# Fitting an antibody to the polar loops of an ABC transporter permease

A site made mostly of polar loops poses a problem of exchange. Its charged side chains and exposed backbone already interact well with water, and a binder must compensate for whatever water it displaces. Here the site belongs to an ABC transporter permease, and the binder is an antibody Fv.

Target sequence: MITGFLLYGMLGWIMEILWTGLHSLLKKDYSLMGQTSLWMFPIYGTAVFLEPLFLFLADVPPVVRGGIYMICIYMAEYASGWGLQRVAGVCPWDYSESKYHVNGLIRLDYAPVWFTVGLFFESIFYHFLY

Starting Fv: VH: EVQLVQSGAEVKKPGASVKVSCKASGYTFTDYRMHWVRQAPGQGLEWIGYINLRLGIITYRRKFQGRVTMTADTSTSTVYMELSSLRSEDTAVYYCARSDYGTTYFDYWGQGTLVTVSS VL: DVQVTQSPSSLSASVGDRVTITCRSSQSADPGYGDDDLSWYLHKPGKAPQLLIYEASKRASGVPDRFSGSGSGTDFTLTISSLQPEDFATYYCQQHLDYQYTFGQGTKVEIK

Predicted complex (target, then binder):
Amino acid sequence: MITGFLLYGMLGWIMEILWTGLHSLLKKDYSLMGQTSLWMFPIYGTAVFLEPLFLFLADVPPVVRGGIYMICIYMAEYASGWGLQRVAGVCPWDYSESKYHVNGLIRLDYAPVWFTVGLFFESIFYHFLY
Amino acid sequence: EVQLVQSGAEVKKPGASVKVSCKASGYTFTDYRMHWVRQAPGQGLEWIGYINLRLGIITYRRKFQGRVTMTADTSTSTVYMELSSLRSEDTAVYYCARSDYGTTYFDYWGQGTLVTVSS
Amino acid sequence: DVQVTQSPSSLSASVGDRVTITCRSSQSADPGYGDDDLSWYLHKPGKAPQLLIYEASKRASGVPDRFSGSGSGTDFTLTISSLQPEDFATYYCQQHLDYQYTFGQGTKVEIK
């Protein structure tokens, strides 16, 4: 559990830095500034609680598994942002400018991204943690 | 009725700071973002940044990063913008403006606050 | 840097004239935003800016139907079908690009 929490947290930081840095590259800002919050480490670390679900859904087709993981990730994102606003007085992300937002906390057009992240964490679980 | 009422005109010297207030009424203060926009004499409108009052996050235009600070007091429904290290080119009328969630346009504006920076 | 360019910078017109102002941006809308994410404002000296058009073509509440907007992507147009005395003002377009808010330089509409 602790090893999984640490691994998913580290992967979360890496993915966010790469994502924001890639966005910088595509806009031709060659400083390539990748950004994340220290809060994102424990948020991504909670993906360890998906591990029972990885095992339960092992025989289910990837499209269905990815969809289920995507929904779980959305619920975790919403709860984490809501909880951080209550505890720290600030949520480290804000989607309220997007037409696809839900209370500024999640962004529904990110569904393919979270689908992919869910299956990626499943692969990490089976190769390195199982 | 939605109203955004700003503080009065200010005269400052170069290197000083100015703090402009914007008091909101007629709506639920935390359901909207509050933006700041300025207009220098003879120039167009220039966006400075916003504060998301529900989520607590603040975003500044890159040009102003490090010189501008936005805060809010939810008990008085008031947003503050402080601009430091003032220069003569910071002379402008400063407006607050709100935007609704899911939108990127400004539906209500304050009356404006003239800030004059002169030696 | 995002650039939003209005054309013309100024124009002279008479009451009753049809006026057309264009707005062009240097880049397309960000992912997850519509290609109609542009608004138009009317601004008179000594007064706050007033929202006229949002989402490229939708009139704000209380805005007369002589104001219309069109366009998508990088090219947008504001049209005033029959100019009225109260319409002599400066008009700004505004877009949300690169997660920032950028105004055009303004178009001053003057009485001929």

All structures and binding effects come from a computer model's assessment of the interface, not from measurement. HC and LC mark the antibody's heavy and light chains, each numbered sequentially, and residues without a chain label belong to the target. Each mutant is compared with the baseline, the best design so far.

## The heavy-chain loops and their light-chain neighbours

In the starting design, CDR-H2 lies against target C91 and D94, while CDR-H1 and CDR-H3 meet at S96. The light chain surrounds E97 and reaches toward K27 and K99.

The binder with HC D100E, HC Y101Q and LC Y99G is predicted to be a weaker hit than the baseline. Originally, HC Y101 rests against target S96, H101 and N103, LC Y99 lies against H23, and HC D100 only grazes S96. The mutant cannot be placed reliably, so its contacts are unknown. Loss of aromatic surface is a plausible cause, although the replacements cannot be judged separately.

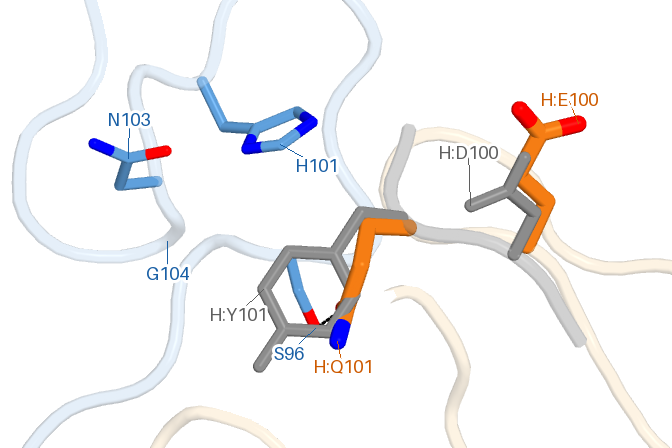
HC Y101Q and HC D100E, with old side chains in gray, new ones in orange, and target S96, H101, N103 and G104 in blue. Each close-up shows one of several predicted models, with close polar atoms joined by dashes; some don't hold up in repeat predictions, and the text doesn't count them.

Our calculations indicate that HC L55S, HC T103R and LC D36W together strongly disfavor complex formation. HC L55 in CDR-H2 makes a backbone hydrogen bond with target C91 and nestles among C91, D94, G104 and L105. LC D36 forms a salt bridge with K99, whereas HC T103 only brushes S96 and E97. No dependable binding geometry emerges for the mutant. Shrinking the leucine, removing the acid and adding a bulky arginine could each contribute.

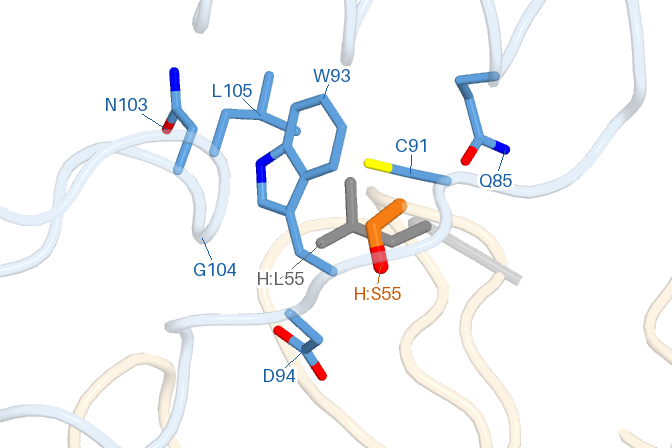
HC L55S beside target C91, D94, G104 and L105.

The model says HC R33H weakens the interface. This CDR-H1 arginine hydrogen-bonds to both the backbone and the side chain of target S96 and lies against E97. Where the histidine would sit is uncertain, but it is shorter and usually uncharged, so it probably cannot reproduce those interactions.

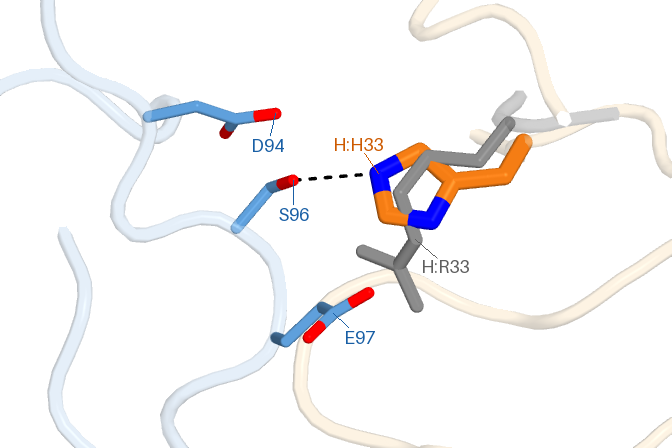
HC R33H near target D94, S96 and E97.

The LC Y33E mutant is expected to bind much less strongly. The CDR-L1 tyrosine lies against target E97 and S98. Although the mutant has no trustworthy modelled position, the chemistry suggests a double cost: glutamate gives up the broad ring and brings negative charge toward an acidic target residue.

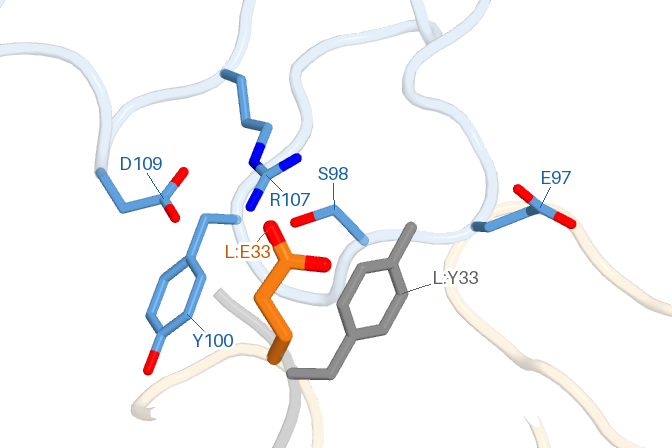
LC Y33E, laid onto the earlier design's pose, with target E97, S98, Y100, R107 and D109.

The binder combining HC R33H, LC Y33R and LC D98F is computed to be a far weaker hit. It alters the arginine at target S96, the tyrosine at E97 and a CDR-L3 aspartate paired with K27, and its new contacts cannot be assigned. A positive charge near E97 might seem attractive, but any benefit is hidden in this combination, which includes a replacement already unfavorable alone.

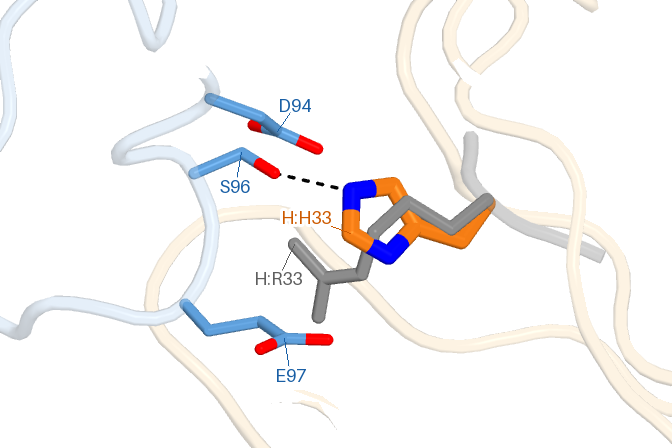
The HC R33H replacement of this mutant, with target D94, S96 and E97.

Our calculations indicate that the set HC R33S, HC D100E and LC P31D greatly disfavors the complex. In the baseline, HC R33 bonds to target S96, HC D100 skims it, and the backbone of LC P31 hydrogen-bonds to R107. The model finds no convincing arrangement for the mutant. Serine may be too short to reach S96, and removing proline may loosen CDR-L1. The starting design remains the baseline.

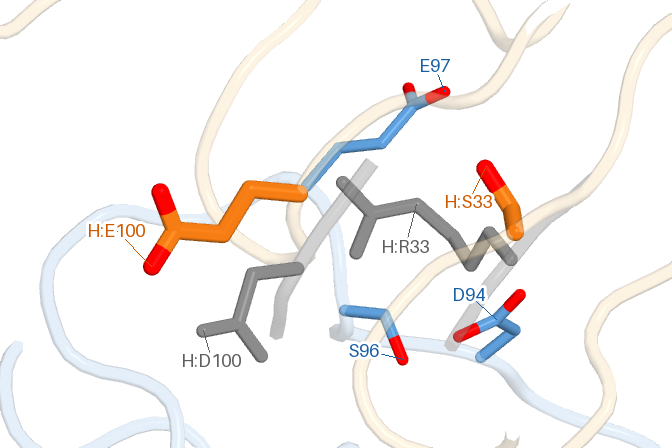
HC R33S and HC D100E near target D94, S96 and E97.

## Along the target loop from C91 to E97

The model says HC I57T greatly strengthens the interface. Isoleucine at this CDR-H2 position lies against target W93 and D94. Threonine keeps the D94 contact, gives up the packing with W93 and adds a hydrogen bond to the backbone of C91. Both side chains branch at the beta carbon, but only threonine has a hydroxyl, and satisfying a backbone polar group appears to be worth more here than extra hydrocarbon. HC I57T enters the baseline.

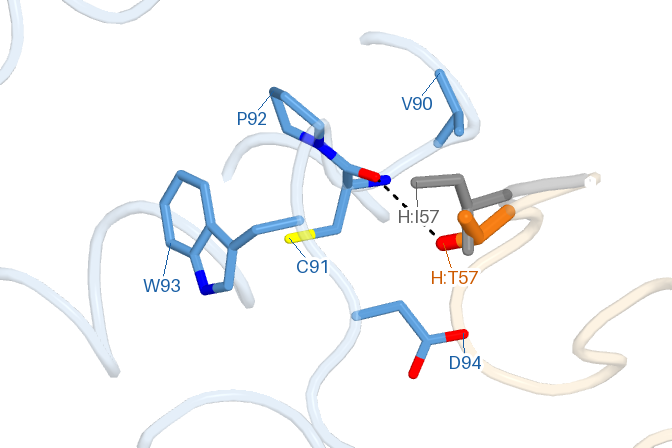
HC I57T beside target V90, C91, P92, W93 and D94.

The HC R33K mutant is predicted to bind far less strongly than this new baseline. Lysine still hydrogen-bonds to the side chain of target S96 and even forms a salt bridge with E97, but it misses the S96 backbone. Nearby, HC Y50 loses its hydrogen bond to D94 and HC G102 its bond to H101, though HC T57 gains one to D94. Positive charge alone therefore seems insufficient. Arginine's flat guanidinium group can donate hydrogen bonds across a wider span than lysine's amine.

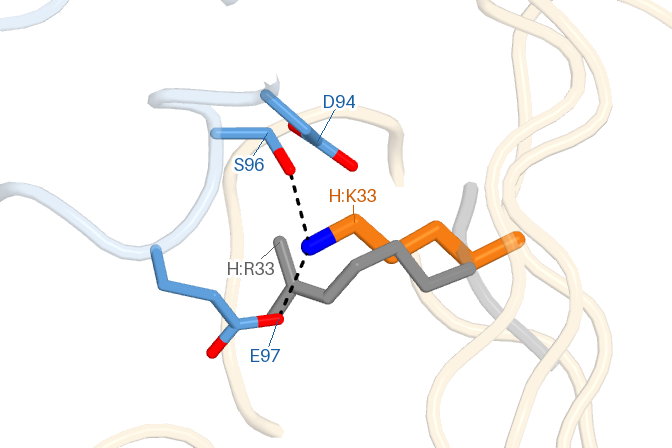
HC R33K with target D94, S96 and E97.

The binder with HC Y101A is modelled as a much weaker hit. The CDR-H3 tyrosine covers target S96, H101 and N103, whereas alanine scarcely reaches S96 and H101. Other contacts also disappear, including hydrogen bonds from HC Y50 to D94 and from HC R54 to N103. The ring probably both fills space and helps seat the neighbouring loops, which would also fit the earlier mutant containing HC Y101Q.

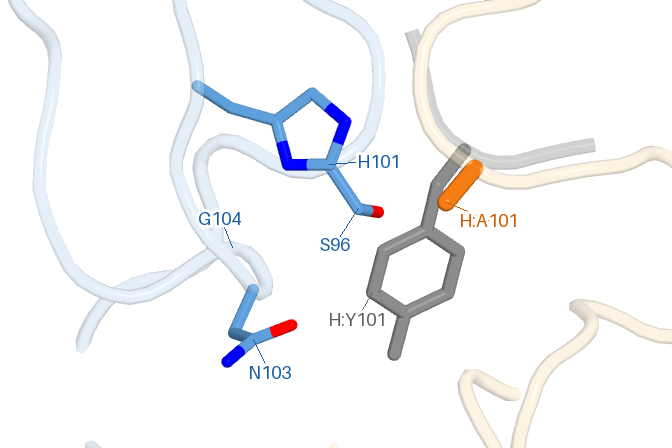
HC Y101A beside target S96, H101, N103 and G104.

Our calculations indicate that LC Y101D strongly disfavors complex formation. This CDR-L3 tyrosine both presses against target E97 and hydrogen-bonds to it. The mutant's placement is unresolved, but aspartate is shorter, lacks the donor hydroxyl and would be expected to repel the glutamate.

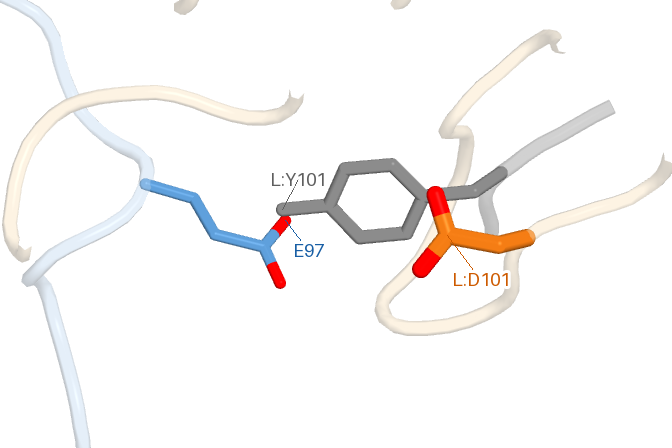
LC Y101D with target E97.

## The rim near K27 and the central loop

The model says HC S99A, HC D100E and LC L97D together strengthen the interface. LC L97 in CDR-L3 has no lasting target contact, while its aspartate replacement forms a salt bridge with K27. Neither serine nor alanine at HC 99 engages the target steadily, and either acid at HC 100 merely grazes S96. Meanwhile, LC Y99 leaves H23 to lie against E97 and hydrogen-bond to the D94 backbone.

The new charge pair is the most visible explanation, but no mutant isolates it, and the heavy-chain replacements could act through loop shape. All three are carried forward. HC D100E also appeared in unfavorable combinations, which shows why a group's outcome cannot be assigned to each member.

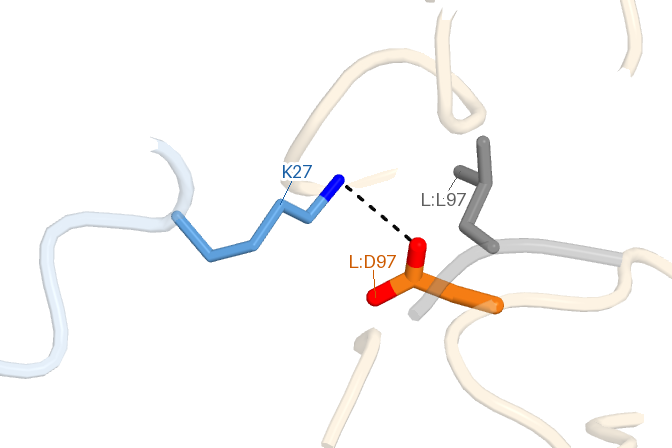
LC L97D with target K27.

The HC R33S mutant is expected to bind much less strongly than the updated baseline. Arginine's hydrogen bonds to target S96 vanish, and serine finds no steady partner. HC T57 also trades its bond to the C91 backbone for one to D94, and HC Y101 loses its packing against target H101. Taken with histidine and lysine, serine suggests that this position needs both the reach and the bonding geometry of arginine.

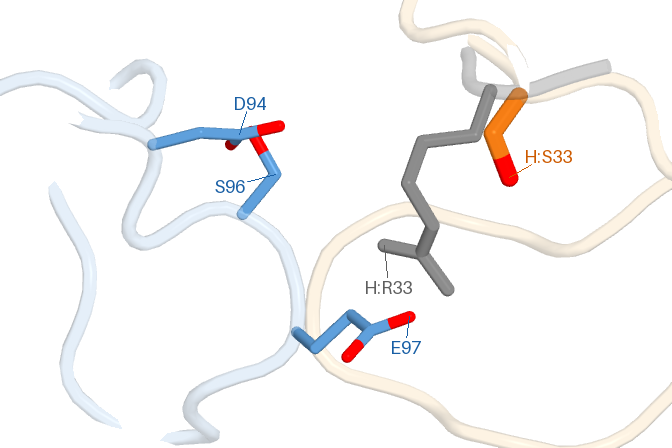
HC R33S near target D94, S96 and E97.

The binder with HC L55K, HC G102L and LC D97E is predicted to be a far weaker hit. In the baseline, HC L55 sits among target C91, D94, G104 and L105, the HC G102 backbone bonds to S96 and H101, and LC D97 pairs with K27. The mutant yields no reliable structure of the complex. Lysine may bury a charge, leucine may crowd a close backbone approach, and glutamate may shift the salt bridge, but their shares of the loss are unknown.

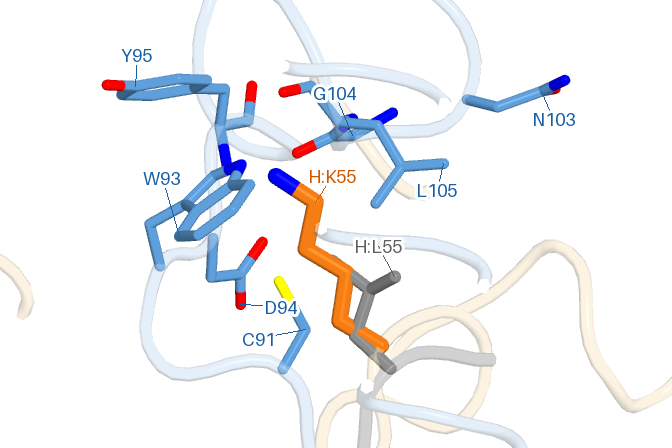
HC L55K, laid onto the earlier design's pose, near target C91, D94, G104 and L105.

Our calculations indicate that LC D35N is roughly neutral toward complex formation. Neither the acid nor the amide at this CDR-L1 position makes a persistent target contact, so the charge seems to matter little. The baseline keeps its aspartate.

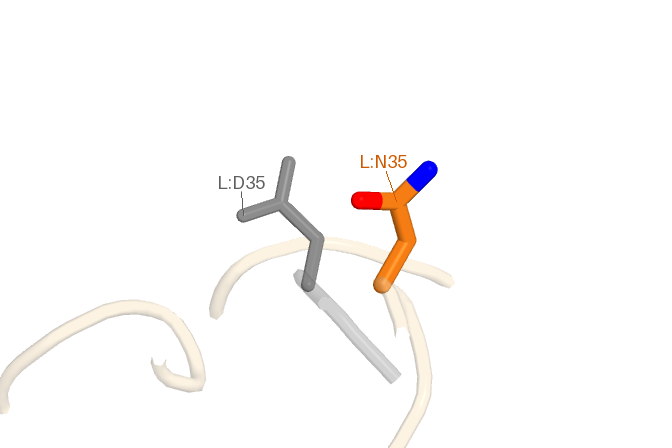
LC D35N, with no target residue close enough to be drawn.

The model says LC D98E strengthens the interface. In the current baseline, this CDR-L3 aspartate hydrogen-bonds to target H23. The longer glutamate makes only glancing contact with H23, K27, E97 and R107, so its own contacts do not explain the gain. Its neighbour LC Y99 acquires a backbone hydrogen bond to E97, suggesting that the loop settles differently. The replacement is kept.

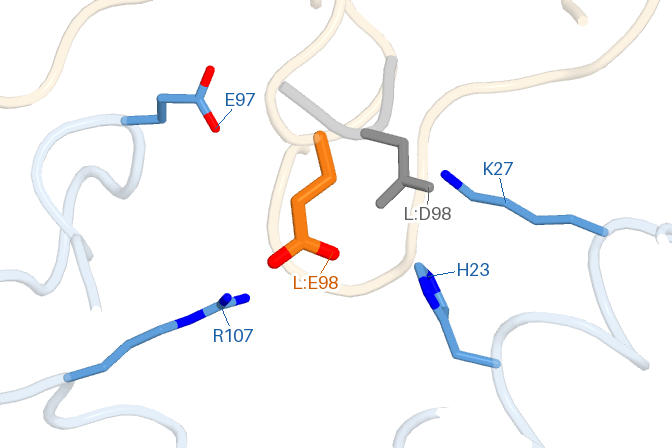
LC D98E among target H23, K27, E97 and R107.

## The interface as a whole

The best design of the series carries HC I57T, HC S99A, HC D100E, LC L97D and LC D98E. It is predicted to bind far better than the starting design, and its interface is modelled with confidence.

Final Fv: VH: EVQLVQSGAEVKKPGASVKVSCKASGYTFTDYRMHWVRQAPGQGLEWIGYINLRLGTITYRRKFQGRVTMTADTSTSTVYMELSSLRSEDTAVYYCARAEYGTTYFDYWGQGTLVTVSS VL: DVQVTQSPSSLSASVGDRVTITCRSSQSADPGYGDDDLSWYLHKPGKAPQLLIYEASKRASGVPDRFSGSGSGTDFTLTISSLQPEDFATYYCQQHDEYQYTFGQGTKVEIK

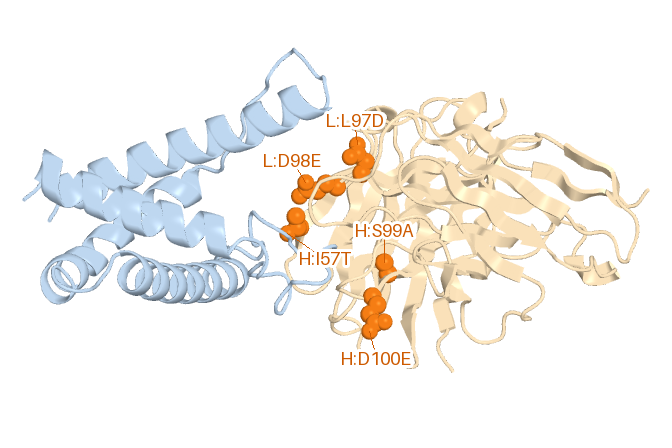
The whole final complex, with the target in pale blue, the binder in pale orange and side chains that differ from the start as orange spheres.

The predictions favor a binder that satisfies both backbone and side chains along the target loop from C91 to E97. At one end, that means leucine at HC 55 for packing and threonine at HC 57 for the C91 backbone, with HC Y50 and HC N52 bonding to D94. At S96, they favor arginine at HC 33 and a broad aromatic side chain at HC 101, alongside the close backbone contact of HC G102. Around E97, they favor tyrosines at LC 33 and LC 101, supported by LC H96 and LC Y99.

Acidic side chains suit the rim, where LC D30 and LC D97 pair with target K27, LC E55 pairs with K99, and glutamate is preferred to aspartate at LC 98. The predictions argue against exchanging the tyrosines beside E97 for acids, trimming the ring at HC 101, or replacing HC R33, even with lysine. Less certainly, because the evidence comes from combined replacements, they also discourage polar residues at HC 55 and bulk at HC 102.